Fitting a nanobody to a charged helical face of OB0413

A helical surface crowded with glutamates, mixed with lysine, arginine and neutral polar groups, poses an awkward chemical problem. These side chains are comfortable in water, so a binder has to compensate for the solvation it takes from them. The site here was such a surface, with a short stretch of loop beside it, on the putative metal-dependent hydrolase OB0413 from Oceanobacillus iheyensis.

Target sequence: MDVRFPIGKLQVPEKVTIEDIHEWLKQIETYTNRLGETVNSLNDEELSKTYREGSWDIRQLVHHIADSQLNMYQRLKLALTDESPTVPAFDQEKWAIQPDTNLPVETSIKMLEGINERIVSLGYRLTEEQLDQSFVHQINGEISVASKVAKLAWHEEHHLAHIKIALSNNSGS

Starting nanobody (VHH): QLQLQESGPGLVKPSETLSLTCTVSGGSISSASYHWSWIRQPPGKGLEWIGHIHYRGNTYYNPSLENRVTISVDTSKNQFSLKLSSVTAADTAVYYCAREGYSFPRGMSFDYRGQGTLVTVSS

Predicted complex (target, then binder):
Amino acid sequence: MDVRFPIGKLQVPEKVTIEDIHEWLKQIETYTNRLGETVNSLNDEELSKTYREGSWDIRQLVHHIADSQLNMYQRLKLALTDESPTVPAFDQEKWAIQPDTNLPVETSIKMLEGINERIVSLGYRLTEEQLDQSFVHQINGEISVASKVAKLAWHEEHHLAHIKIALSNNSGS
Amino acid sequence: QLQLQESGPGLVKPSETLSLTCTVSGGSISSASYHWSWIRQPPGKGLEWIGHIHYRGNTYYNPSLENRVTISVDTSKNQFSLKLSSVTAADTAVYYCAREGYSFPRGMSFDYRGQGTLVTVSS
């Protein structure tokens, strides 16, 4: 298993169907509770564990998941409301070291409850025509609504897998 | 051990409402980590997902059926139910209730399923 990609890299079908969207929405809808069950009872020592040397720790991962969902949700709505708007990249390494990342993980769990519920509601009502609407990422180019929903589901699961690997590590004993 | 059991009439007249209940035993329906799903298999065809309900009451339905489907949960009875209105012969199928959860590498999948119940739509 490659610990950098414990669930593999994101793979988006050439043609995304509404059925594909629904499968990803099912993941997103249960996710916040599954994350909370994994991290809400962890103490500071546990939250400081990493999934590999030099990686973010569990606290940083939880806050990063919320930051990423917020950014991607905004881009999703921009793609649906504007004609292929350009969106800025964000520097996730610099975001992960801002002082608010020292807050309890519960703050990001609360964010995710609202954000993921909004994503699920919006996503369930997407039409086939809307799947092809897009935004333009400053670095990655044009990204469709369909591809963004896939990323929303994959990215959360990708980092939950990192958290579980970090928790399974018995380093220091 | 978690078990799911479908119950309801095996024969429904055309234009009427198909109504099924799934009783969950050996575990709690009150979990936000799972979906509680209805699926069916028409004769000679593959499985068709009808829809699901999340513990908090959110529902998602197969778009081809959504104007006829209602799924509800009764946490006090540890049950969830299916109503499919205005049925035709095309709705004849074996109906299953299931629990759906996430696991790698499968992704979303049914980890527990009932034995299924045949519902025939016939005059």

All structures and binding outcomes below were predicted by computation, and none was measured. Residues are numbered sequentially along each chain, not by an antibody scheme. Each variant was made from the current lead and compared with it, beginning with the starting nanobody.

1. R56Q+Y61W changed two residues in the binder's CDR2. Arg56 had only grazed target Asn33, and Tyr61 had made no consistent contact with the target. The variant was inferior by the score and was dropped. It could not be placed reliably on the target, and the sparse original contacts did not explain why. Losing a positive charge near an acidic surface may have mattered, but the two mutations were not tested separately.

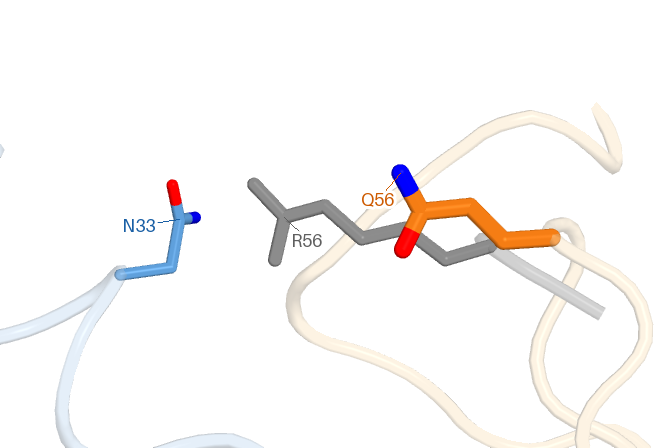
The R56Q mutation beside target Asn33, with the old side chain in gray, the new one in orange and the target in blue. Only one of the repeated predictions is pictured each time, with dashes for its possible hydrogen bonds; a bond that most other predictions lack is treated as absent in the text.

2. Y34Q+H35Y+Y102N altered CDR1 and CDR3 together. Tyr34 had brushed target Thr30, while His35 had rested against Lys26 and Glu29 and hydrogen-bonded to the latter. Tyr102 had lain across target Gln27, Arg34 and Glu157. By the score this combination was inferior, so the starting design stayed. The model gave no dependable arrangement for the complex. Replacing two aromatic rings with small amides plausibly cost packing surface, though no single mutation could be blamed.

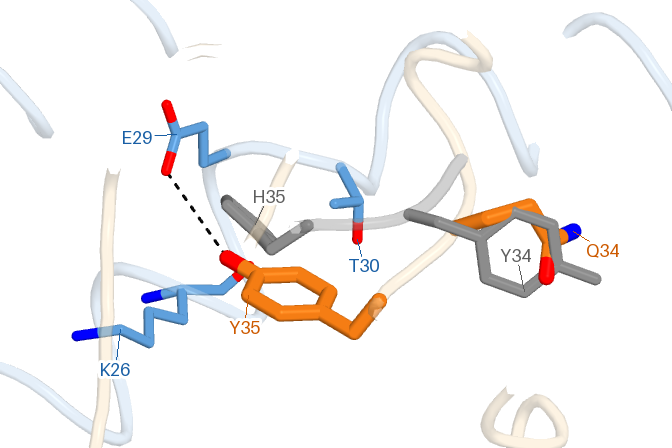
H35Y and Y34Q, shown with target Lys26, Glu29 and Thr30.

3. H35W+Y102H+F104W exchanged three rings for different ones. His35 had contacted target Lys26 and Glu29, Tyr102 had covered Gln27, Arg34 and Glu157, and Phe104 in CDR3 had leaned on Ile7 in the target's loop. The result was inferior to the current lead and was not kept. Its position on the target was too uncertain to interpret. Either tryptophan could have been too bulky, or histidine too small to stand in for tyrosine.

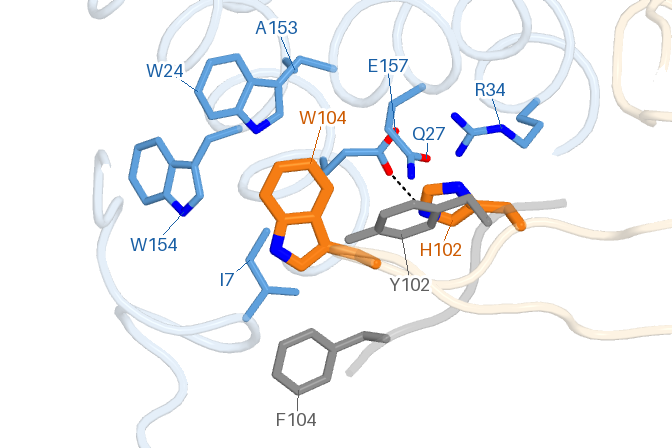
Y102H and F104W among target residues including Ile7, Gln27, Arg34 and Glu157.

4. H35Y+H54Y+N58S changed three binder residues around target Glu29. His35 and CDR2's Asn58 had hydrogen-bonded to it, His54 in CDR2 had packed against it, and His35 had also touched Lys26. This variant was superior by the score and became the current lead. Tyr35 kept the histidine's contacts and reached target Thr30 as well. Tyr54 still lay against Glu29 and added a hydrogen bond to its backbone. Ser58 hardly reached Glu29, and binder Ser33 lost its hydrogen bond to target Glu37. The longer tyrosines probably fitted the helix more fully, but the credit belonged to the three mutations together.

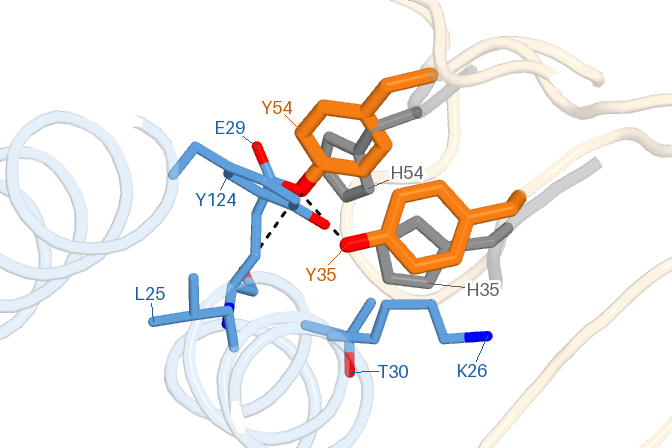
H35Y and H54Y, with target Leu25, Lys26, Glu29, Thr30 and Tyr124.

5. Y102M put a flexible chain in place of the CDR3 ring that had packed against target Gln27, Arg34 and Glu157. The score judged it far inferior, and Tyr102 was retained. No trustworthy binding geometry emerged. A flat ring offers long polar side chains a broad surface to lie on and can interact favorably with arginine, and methionine probably could not supply the same support.

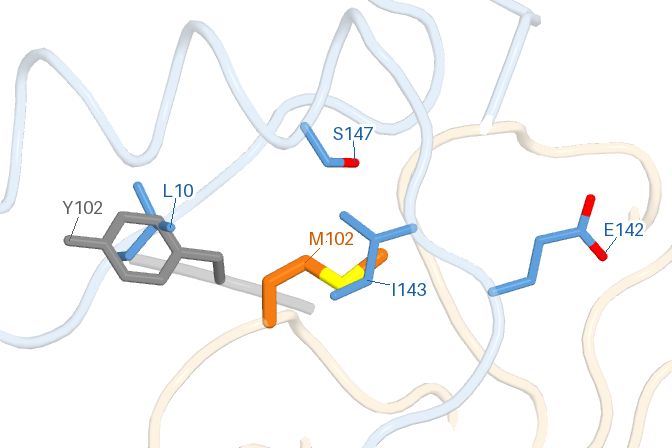
Y102M with the previous binder overlaid on the new pose, showing target Leu10, Glu142, Ile143 and Ser147.

6. S58N+Y60F restored one CDR2 asparagine and removed a nearby hydroxyl. In the current lead, Ser58 had only skimmed target Glu29, whereas Tyr60 had both packed against target His22 and hydrogen-bonded to it. The pair proved far inferior by the score and was discarded. The prediction did not settle on a reliable complex. The missing hydroxyl was one suspect, although this variant alone could not separate its effect from that of the asparagine.

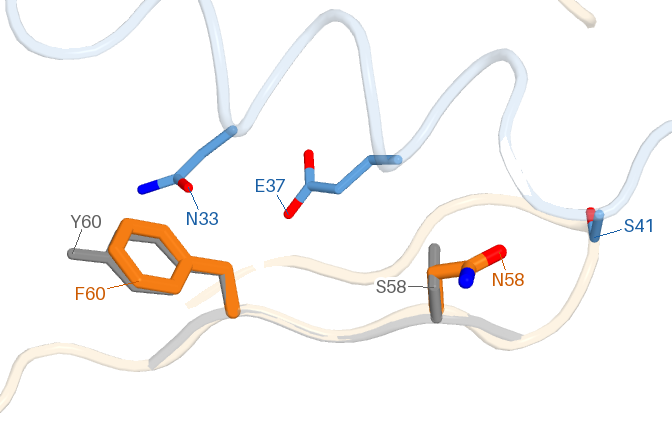
Y60F and S58N with the previous binder overlaid on the new pose, showing target Asn33, Glu37 and Ser41.

7. Y54S shortened the CDR2 residue that had lain against target Glu29 and hydrogen-bonded to its backbone. This was far inferior to the current lead, so Tyr54 stayed. The new contacts could not be read with confidence. Serine also has a hydroxyl, but holds it close to the main chain, so it probably lost both the reach and the packing that the ring had provided.

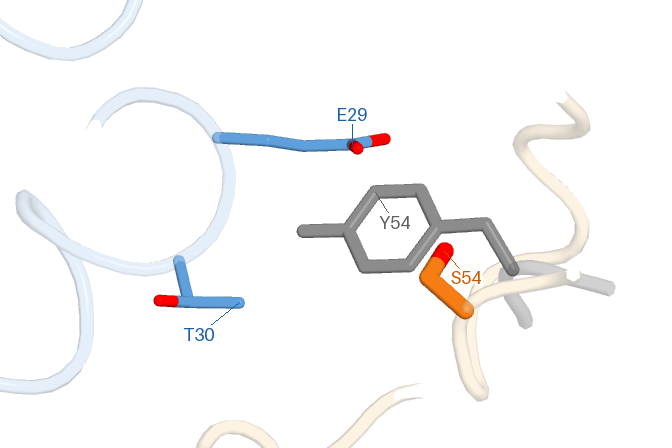
Y54S next to target Glu29 and Thr30.

8. Y60F, now alone, removed the hydroxyl from the tyrosine that had packed against and hydrogen-bonded to target His22. By the score it was far inferior, and the current lead was unchanged. Again the binder had no well-defined placement. This mutation was therefore enough to cause a large setback without S58N. In this background, an aromatic ring at position 60 may have needed its hydrogen bond to sit favorably.

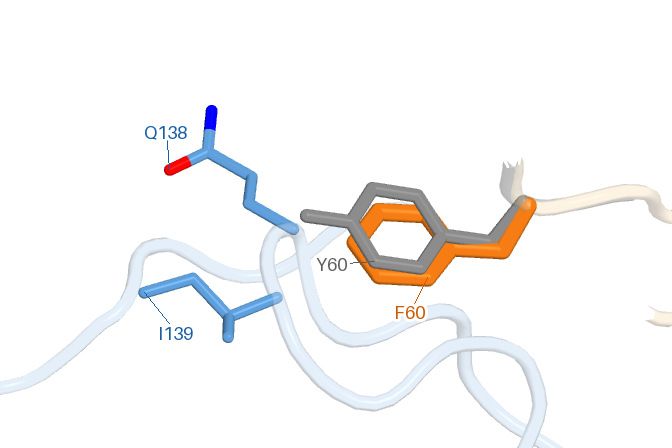
Y60F with the previous binder overlaid on the new pose, showing target Gln138 and Ile139.

9. M108F introduced a ring in CDR3 where methionine had rested on target Lys26 and Gln27. It was far superior by the score and was carried forward. Phe108 touched the same two residues. Elsewhere, binder Tyr102 gained a hydrogen bond to Gln27, and binder Glu100 no longer sat close to the like charge of target Glu23. The rigid ring probably packed better against the methylene groups of lysine and glutamine, and may have seated the rest of CDR3 more favorably.

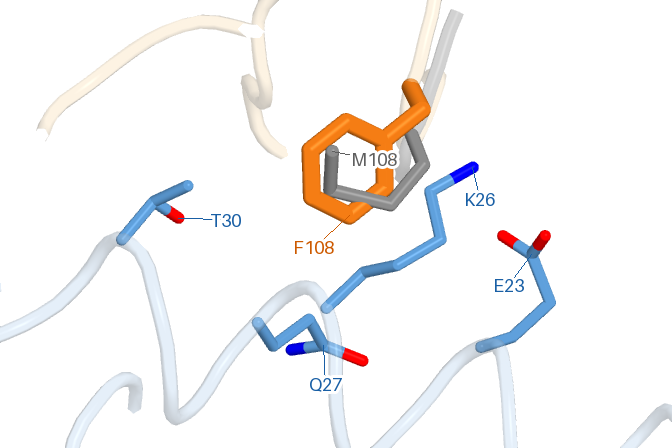
M108F with target Glu23, Lys26, Gln27 and Thr30.

10. A32S added a hydroxyl to the CDR1 alanine that had packed against target Asn33. The variant came out inferior and was set aside. Ser32 made only glancing contact with target Glu29, Thr30 and Asn33, although binder Tyr35 gained a hydrogen bond to the backbone of Lys26. A larger, polar side chain with no hydrogen-bond partner on the target may have been a poor fit so close to the helix.

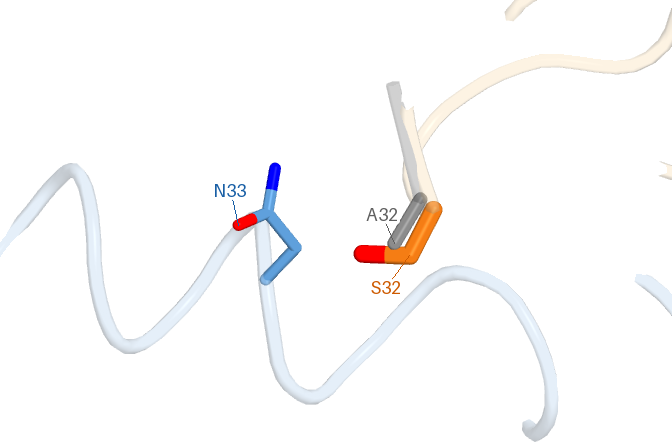
A32S beside target Asn33.

11. A32G removed the same alanine's methyl group, which had lain next to target Asn33. Superior by the score, this variant became the current lead. Gly32 only brushed target Glu29, Thr30 and Asn33. Binder Ser58 gained a hydrogen bond to Glu29, while binder Ser33 lost one to Asn33. Since serine had made equally faint contacts, direct packing did not explain the difference. Glycine's small size or backbone freedom may have let the neighboring residues settle better.

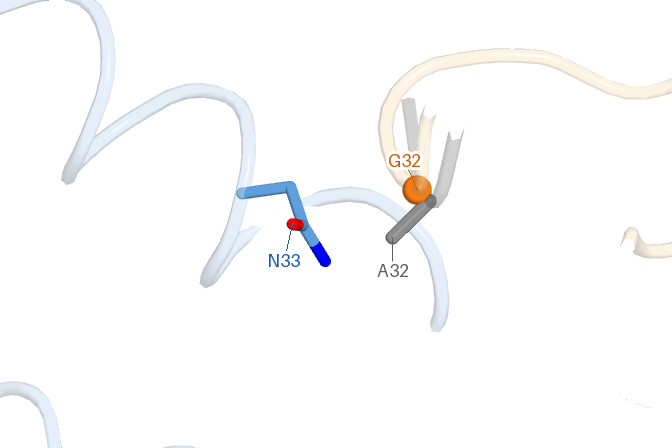
A32G beside target Asn33.

12. F104V trimmed the CDR3 side chain that had leaned on target Ile7. It was probably inferior by the score, and Phe104 was kept. Val104 still touched Ile7, but other contacts shifted. Binder Tyr60 gained a hydrogen bond to target Glu29 and stopped packing against His22, while the bonds from binder Ser58 to Glu29 and from binder Tyr102 to Gln27 disappeared. Reaching Ile7 with a shorter side chain may have tilted the binder.

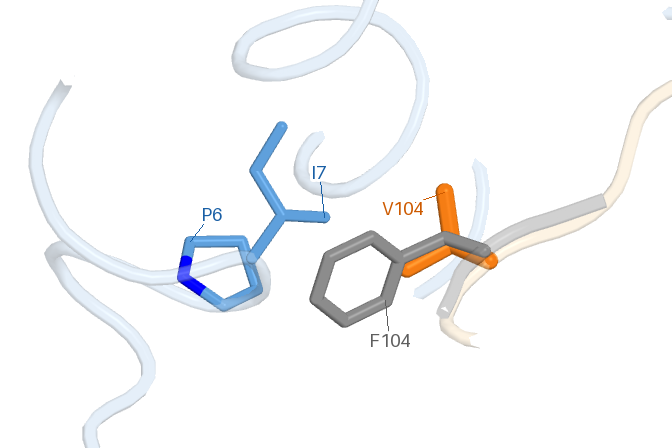
F104V with target Pro6 and Ile7.

13. Y102W enlarged the ring that had covered target Gln27, Arg34 and Glu157 and hydrogen-bonded to Gln27. The score was essentially level, so tyrosine remained. Trp102 packed against the same three residues without the hydrogen bond. Taken with the methionine result, this suggested that a broad aromatic face mattered more here than the hydroxyl, or that the extra surface made up for the lost bond.

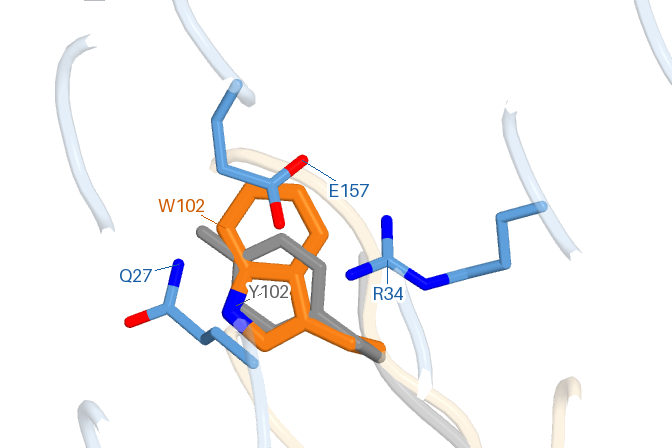
Y102W with target Gln27, Arg34 and Glu157.

14. Y60L put an aliphatic side chain in place of the CDR2 tyrosine, which in the current lead had packed against target His22 without hydrogen-bonding to it. The variant was superior by the score and was kept. Leu60 maintained the contact with His22. With that hydrogen bond already gone, a compact nonpolar group may have fitted more easily than a ring. The contacts did not fully explain the contrast with phenylalanine, which had been tested before M108F and A32G were present.

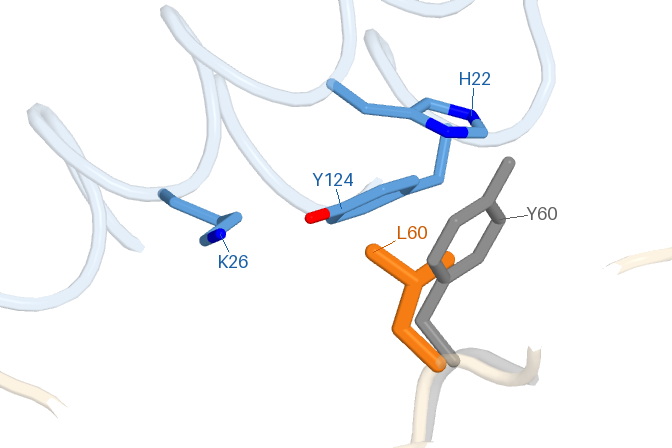
Y60L with target His22, Lys26 and Tyr124.

The best design overall carried A32G+H35Y+H54Y+N58S+Y60L+M108F. It was far superior to the starting nanobody by the score, and its interface was predicted with confidence.

Final sequence: QLQLQESGPGLVKPSETLSLTCTVSGGSISSGSYYWSWIRQPPGKGLEWIGHIYYRGSTLYNPSLENRVTISVDTSKNQFSLKLSSVTAADTAVYYCAREGYSFPRGFSFDYRGQGTLVTVSS

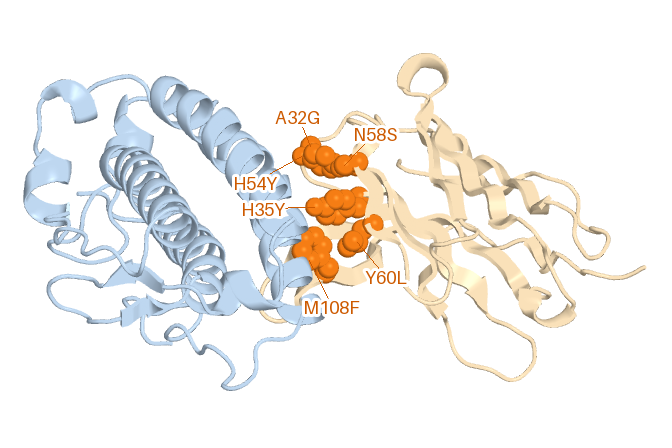
The whole final complex, with the target in pale blue, the binder in pale orange and the side chains that differ from the start as orange spheres.

For all this target's charge, the predictions favored aromatic rings laid over its long polar side chains. Binder Tyr35 and Tyr54 both packed against target Glu29 and hydrogen-bonded to the helix backbone, Phe108 covered Lys26 and Gln27, and either tyrosine or tryptophan at 102 spanned Gln27, Arg34 and Glu157. Polar contacts completed the final model, with salt bridges from binder Glu100 to target Lys26 and from Arg56 to Glu117, and hydrogen bonds from binder Ser33 to target Glu37 and from Ser58 to Glu29. None of those four binder residues was tested alone.

Around that core, the predictions preferred glycine at binder position 32, leucine at 60 against target His22, and probably phenylalanine over valine at 104 against Ile7. They argued most strongly against serine at 54, methionine at 102 and, in the background tested, phenylalanine at 60, and less strongly against serine at 32.